Mutating a nanobody against the PH domain of Mid1

The target was the PH domain of the anillin-related medial ring protein Mid1 from Schizosaccharomyces pombe: LYNEGYLYRLEDSSIRRRFVVLRSKQLNFYAEKGGQYLDTFQLSKTVVSIPMVNFSEAVSNLGLVAGILATSVDRRHVQLFADSKKVCQKWLQVMNSRSF

The starting nanobody: EVQLLESGGGEVQPGGSLRLSCAASGFTFSNYIMSWYRQAPGKQREWVSVIWTDGHPRYAESVKGRFTISRDNAKNTLYLQMSSLRAEDTAVYYCAKLQQGRDGYLVGGDPYWGQGTLVTVKP

Co-folded model of the target and the binder:
């Protein structure tokens, strides 16, 4: 299971553009393609949904069109945004396929 | 003191082109995400385009393919090249400095606005 590309991640009070690699059940985040590794979010036992928080602001000021919220059973979460519906649908598809 | 000074507005025929400029001072321009907004008479201000510090642009769907945002960090200047202009593009265009935490978009932060430049697309 693999996907990669730029997404926008809500990091505390800021939205930042990050290069994201999904391999197996891990989302690995990098500052840019080929750049510094930042952190990893494990997808095992997570719920992937569409977030309500900050979505209208992301659309209204950054032109982001869709959001993804992954929340683990241990209450870790990552909130991502995409700048196209096609990109968002692909990421939702690949991330949801791991929920088992 | 942060200052944003827009210029380049004016009257243009449908299908015409204009280039807007925004001269920035009072902050380290290259560290900030910059944006254009517009406000047509009787409407709420709306986002037009944004450019990240590394030059990556995004556009509102209504202007995609017709407008190009760019920045010149050496000249502290933001640009908006507008082409194929339509009547619905008539608005006051505002340069905006987005409030940012460590090269990101600060959620809930109020932008700093310029005074605006009027673009009128006439028949």
């Amino acid at each position: 299971l693999y996907n990669e590309g730029y997404l926008y991640r809500l990091e505390d009070s800021s939205i930042r553009r990050r290069f994201v690699v999904l391999r197996s059940k891990q989302l690995n985040f990098y500052a840019e393609k080929g750049g510094q590794y930042l952190d990893t979010f494990q997808l095992s036992k997570t719920v992937v949904s569409i977030p309500m928080v900050n979505f209208s602001e992301a659309v209204s000021n950054l032109g982001l069109v869709a959001g993804i919220l992954a929340t683990s059973v241990d209450r870790r979460h990552v909130q991502l945004f995409a700048d196209s519906k096609k990109v968002c649908q692909k990421w939702l598809q690949v991330m949801n396929s791991r929920s088992f | 003191e942060v200052q944003l000074l827009e210029s380049g507005g004016g009257e243009v025929q449908p299908g015409g082109s204009l280039r807007l400029s925004c001269a920035a001072s009072g902050f380290t321009f290259s560290n900030y995400i910059m944006s254009w907004y517009r406000q047509a008479p009787g409407k709420q201000r709306e986002w037009v385009s944004v450019i990240w510090t590394d030059g990556h642009p995004r556009y509102a769907e209504s202007v995609k393919g017709r407008f190009t945002i760019s920045r010149d960090n050496a000249k502290n200047t933001l640009y908006l090249q507008m082409s194929s202009l339509r009547a619905e593009d008539t608005a006051v265009y505002y340069c905006a400095k987005l409030q940012q935490g460590r090269d990101g978009y600060l959620v809930g932060g109020d932008p700093y606005w310029g005074q605006g430049t009027l673009v009128t697309v006439k028949p």

The site combined target strands carrying Y8 and S14 to R17, a helical stretch around N61 and L62, and loop residues S13, G63 and D83. The nanobody approached it with CDR2, CDR3 and framework residues Y37 and W47. Numbering is sequential along each chain, and residues belong to the nanobody unless I assign them to the target. All structures and binding effects here were computed, not measured.

W52F with Y105F was expected to weaken binding greatly relative to the start. W52 had lain against target Y8, R16, R17 and L62, while Y105 hydrogen bonded to target E57 and N61. The mutant could not be placed reliably, so the smaller ring, the missing hydroxyl or both could have been responsible.

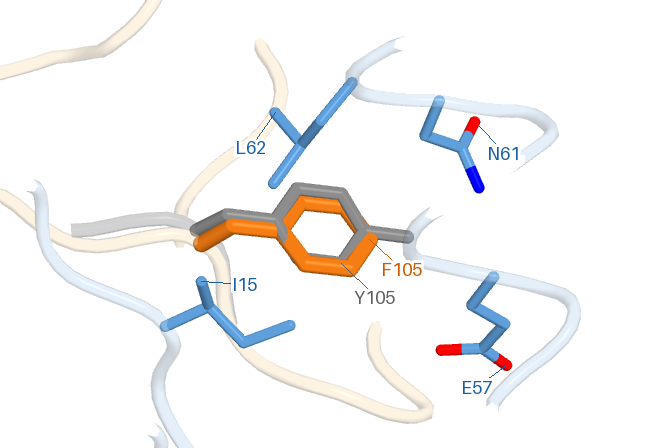
Y105F, with the old side chain in gray, the new one in orange, and target I15, E57, N61 and L62 in blue. The close-ups each come from a single predicted structure, whose polar contacts are dashed; the text goes by what most predictions agree on, which may be fewer bonds.

With H56W and V107Y introduced, predicted affinity fell sharply. H56 had hydrogen bonded to target Y8 and R17, and V107 had rested on target S13 and I15. Both replacements were bulkier and may have fitted poorly, but there was no trustworthy complex to check.

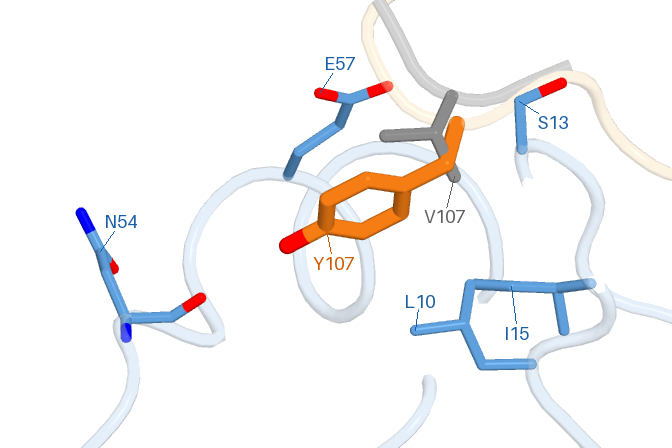
V107Y beside target S13, I15 and E57.

The H56Q and L106N pair seemed to hurt modelled binding badly. It removed the imidazole lying against target R17 and put a polar amide where leucine had touched target S13. No dependable binding mode emerged, and the starting design remained the current lead.

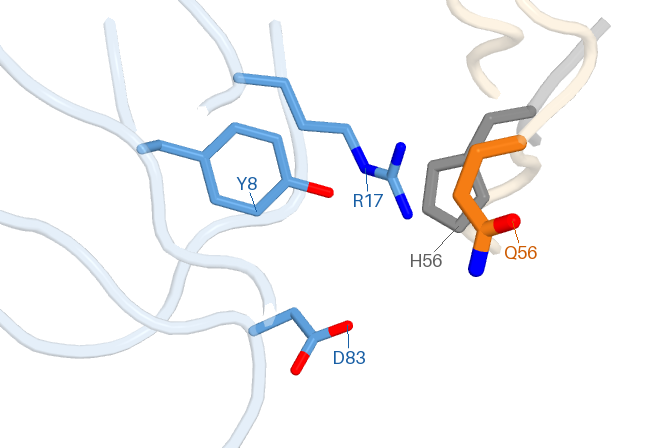
H56Q with target Y8, R17 and D83.

The V107L mutant was predicted to bind more strongly than the current lead. Leucine kept the main-chain hydrogen bond to target S13 and the packing on target S13 and I15, and it also reached target E57. Elsewhere, H56 gained a hydrogen bond to target D83, while Y105 stopped leaning on target I15. The longer aliphatic side chain probably covered this patch better, and V107L was carried forward.

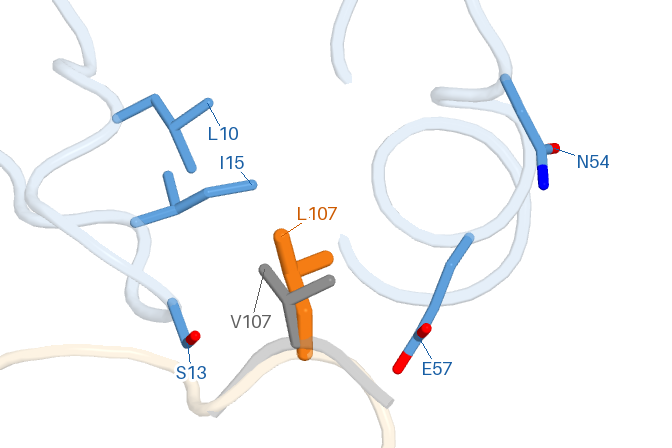
V107L among target L10, S13, I15 and E57.

Y105F alone produced essentially unaltered binding in the prediction. Phenylalanine lost the hydrogen bond and packing with target E57, but kept the backbone bond to target I15 and contact with target N61 and L62. The hydroxyl therefore looked dispensable, which cast suspicion on W52F in the first mutant, although the background differed. Tyrosine stayed.

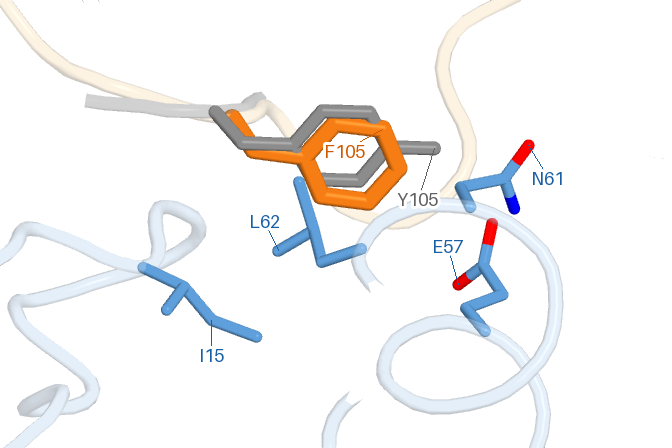
Y105F with target I15, E57, N61 and L62.

Once D103G, Y105F and L106Y were made, the nanobody was expected to grip more loosely than the current lead. D103 had only grazed the target, and Y106 met target S13 as leucine had. F105 gave up target E57 and N61 and sat against target A58 and L62. Since Y105F alone had been neutral, the cost presumably involved the other mutations or the combination.

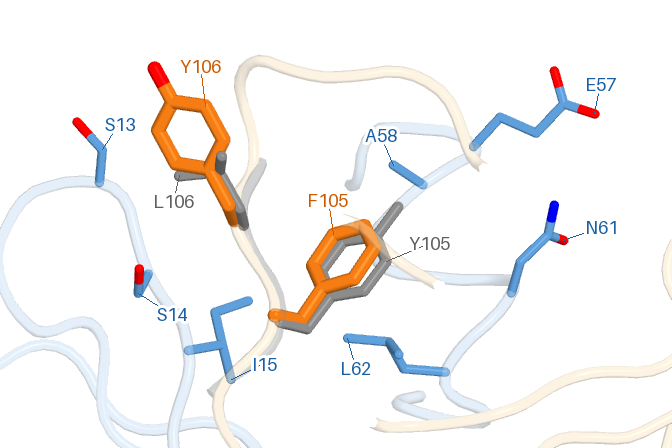
Y105F and L106Y near target S13, I15, E57, A58 and L62.

H56W with G104D was predicted to weaken binding. Tryptophan kept hydrogen bonds to target Y8 and D83 and still touched target R17, though without bonding to it. D104 added a hydrogen bond to target S14 and a salt bridge to target R16. Those gains did not explain the result; the bulkier ring or the loss of glycine's flexibility may have outweighed them.

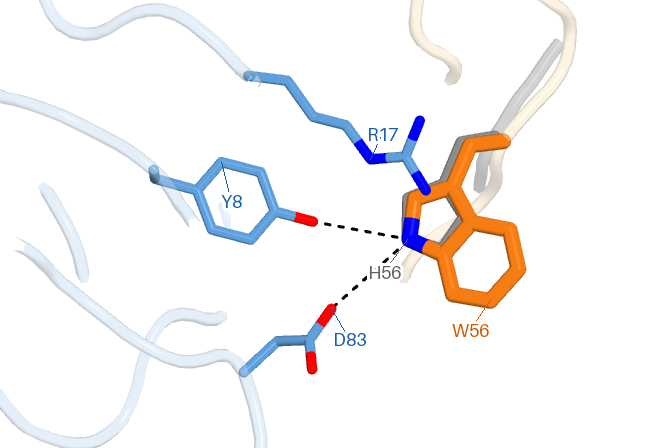
H56W beside target Y8, R17 and D83.

With W52Q, Y105M and G108K introduced, computed affinity dropped steeply. Two aromatic rings that had covered target L62 were gone, along with a glycine whose backbone bonded to target E57. Lost packing was a plausible cause, but the mutant's placement was too uncertain to tell.

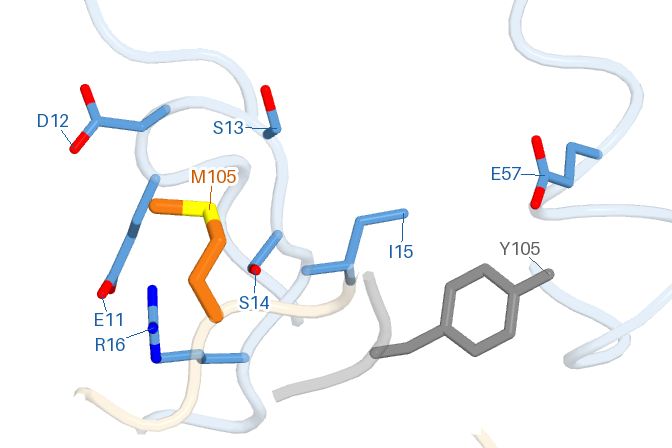
Y105M, laid onto the earlier design's pose, with target S13 to R16 and E57.

The R58N and D103G pair seemed to help predicted binding. R58 had hydrogen bonded to the backbone of target G63 and D83. The shorter asparagine bonded to the backbone of target L62 instead, while nestling against target G63 and D83. Position 103 remained peripheral. A compact amide may have suited this corner better, though neither mutation was tested alone. Both joined the current lead.

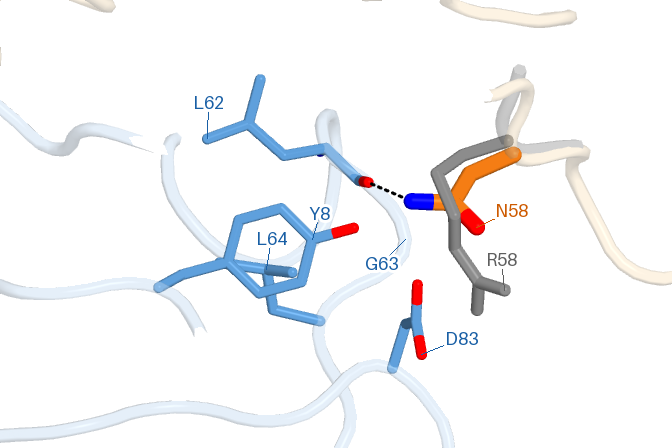
R58N among target Y8, L62, G63 and D83.

The mutant combining I33V, L98S and L106Y bound more strongly in the model than the current lead. Neither V33 nor S98 made lasting contact with the target, and Y106 kept leucine's contact with target S13. The gains appeared elsewhere, as W52 reached target I15 and L107 reached target A58 and V59. That suggested an indirect resettling of the loops, with no single mutation identifiable as the cause. All three were kept.

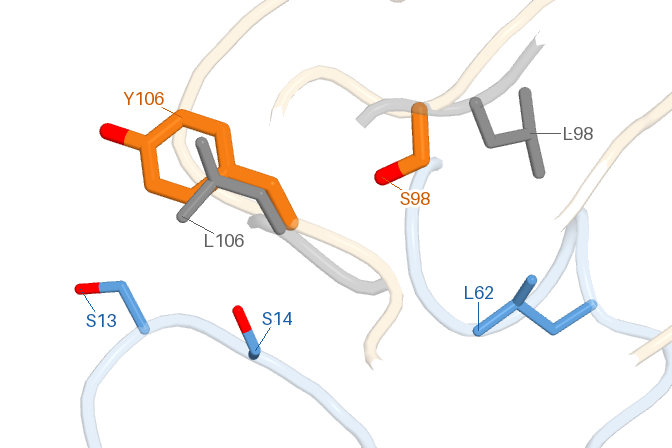
L106Y and L98S with target S13, S14 and L62.

W52D produced far weaker predicted binding. The indole had spanned target Y8, I15, R17 and L62, linking the strands to the helix, and without it no credible complex was found. Despite the nearby positive charge of target R17, a small carboxylate apparently could not replace that broad, mostly nonpolar surface.

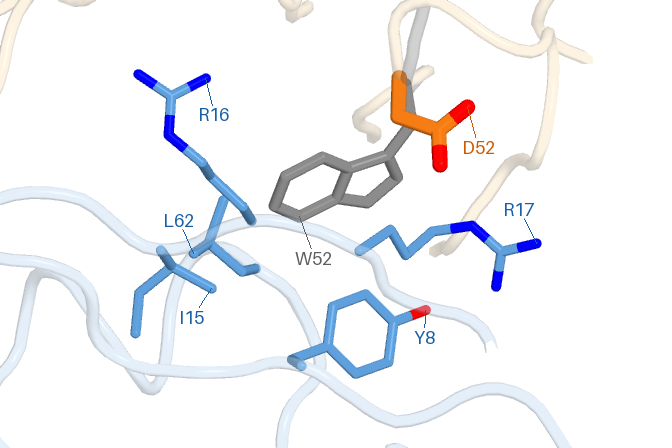
W52D, laid onto the earlier design's pose, with target Y8, I15, R17 and L62.

Once Y106P was made, the nanobody was expected to hold on far more loosely. Position 106 lost its contact with target S13, the binding pose shifted, and L107 left target A58 and V59. Both neighbours, Y105 and L107, had paired their backbones with the target, so proline may have distorted a segment that needed a particular shape.

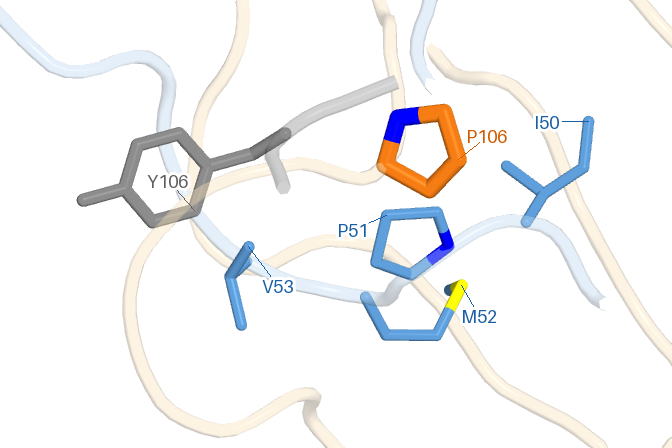
Y106P, with the old binder laid onto the new pose, beside target I50, P51, M52 and V53.

N58K was predicted to weaken binding severely. Asparagine had hydrogen bonded to target Y8 and the backbone of target L62, and lysine traded both for a salt bridge to target D83. H56 also lost its bonds to target Y8 and D83, gaining one to target R17. The charge pair apparently did not repay the disruption of this polar network.

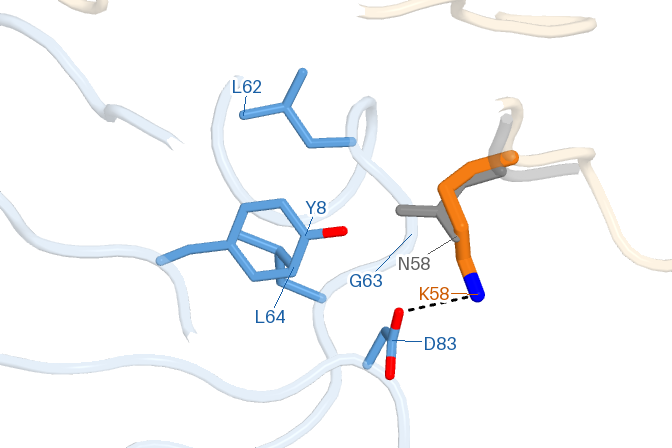
N58K with target Y8, L62, G63 and D83.

With H56D, Y105M and L107H introduced, modelled affinity plunged. The mutations put an acid where H56 had bonded to target D83, removed a ring from target L62, and offered a polar imidazole to target I15, A58 and V59. Any of these could have hurt, and no reliable pose emerged to distinguish them.

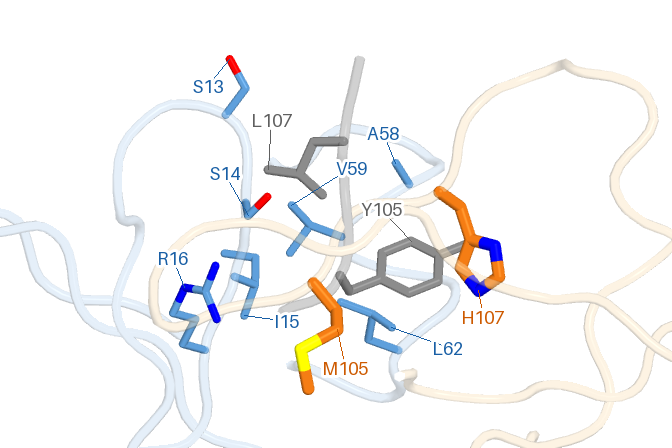
L107H and Y105M, laid onto the earlier design's pose, near target I15, A58, V59 and L62.

The V50W and G108S pair seemed to do great harm to computed binding. V50 had sat against target L62, while G108 only brushed target S13. Tryptophan may have been too large for valine's space, but the complex was uncertain and an effect of serine on the loop could not be excluded.

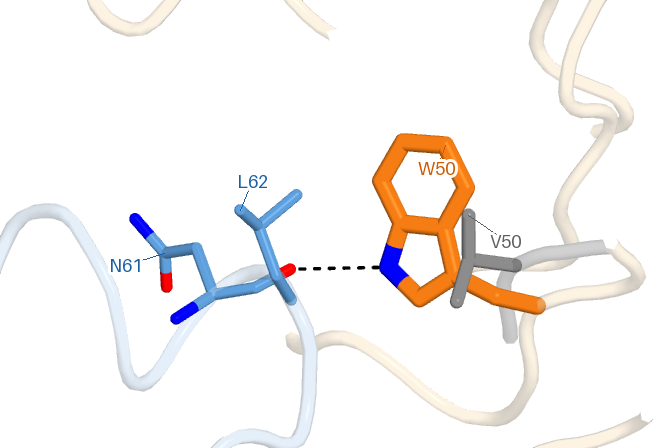
V50W beside target N61 and L62.

The mutant with N58K and L107V was predicted to bind far more weakly than the current lead. Lysine formed a salt bridge to target D83 and a hydrogen bond to the backbone of target G63, but asparagine's bonds vanished again, as did those from H56 to target Y8 and D83. Valine no longer reached target V59. Both observations agreed with the single mutants, and N58K alone had been enough for a large loss.

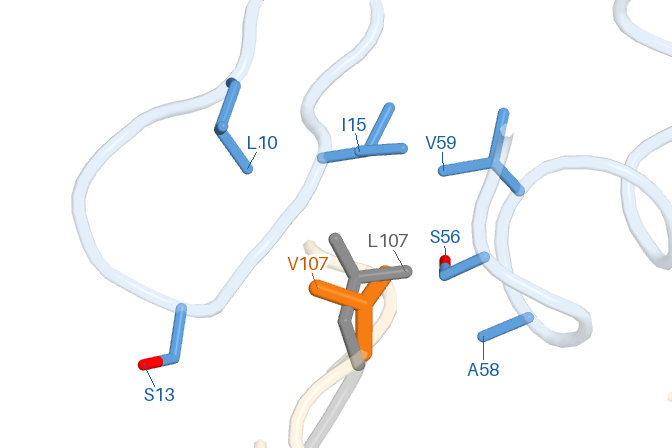
L107V among target S13, I15, A58 and V59.

The best design carried I33V, R58N, L98S, D103G, L106Y and V107L, and was predicted to bind far better than the start, with a confidently modelled interface: EVQLLESGGGEVQPGGSLRLSCAASGFTFSNYVMSWYRQAPGKQREWVSVIWTDGHPNYAESVKGRFTISRDNAKNTLYLQMSSLRAEDTAVYYCAKSQQGRGGYYLGGDPYWGQGTLVTVKP

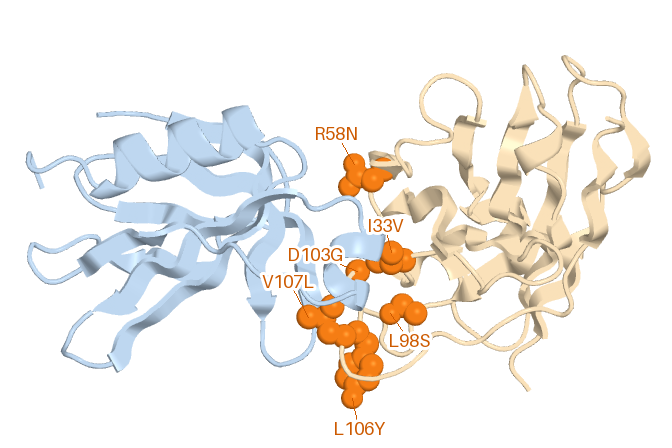
The final complex, with the target in pale blue, the nanobody in pale orange and side chains that differ from the start as orange spheres.

Overall, the predictions favored a hydrophobic cluster around target L62, built from W47, a compact V50, a broad W52 and an aromatic ring at 105, whose hydroxyl appeared optional. Leucine beat valine at 107, where it ended up covering target I15, A58 and V59. The backbones of 105 and 107 paired with target I15 and S13, and leucine or tyrosine could sit between them.

On the polar side, the favored arrangement had H56 bonding to target Y8 and D83, N58 bonding to target Y8 and L62, and D54, which was never varied, forming a salt bridge with target R17. The predictions argued most directly against aspartate at 52, lysine at 58 and proline at 106. Bulk at 50, replacements for H56 and aromatic residues at 107 also fared poorly, though only ever alongside other mutations.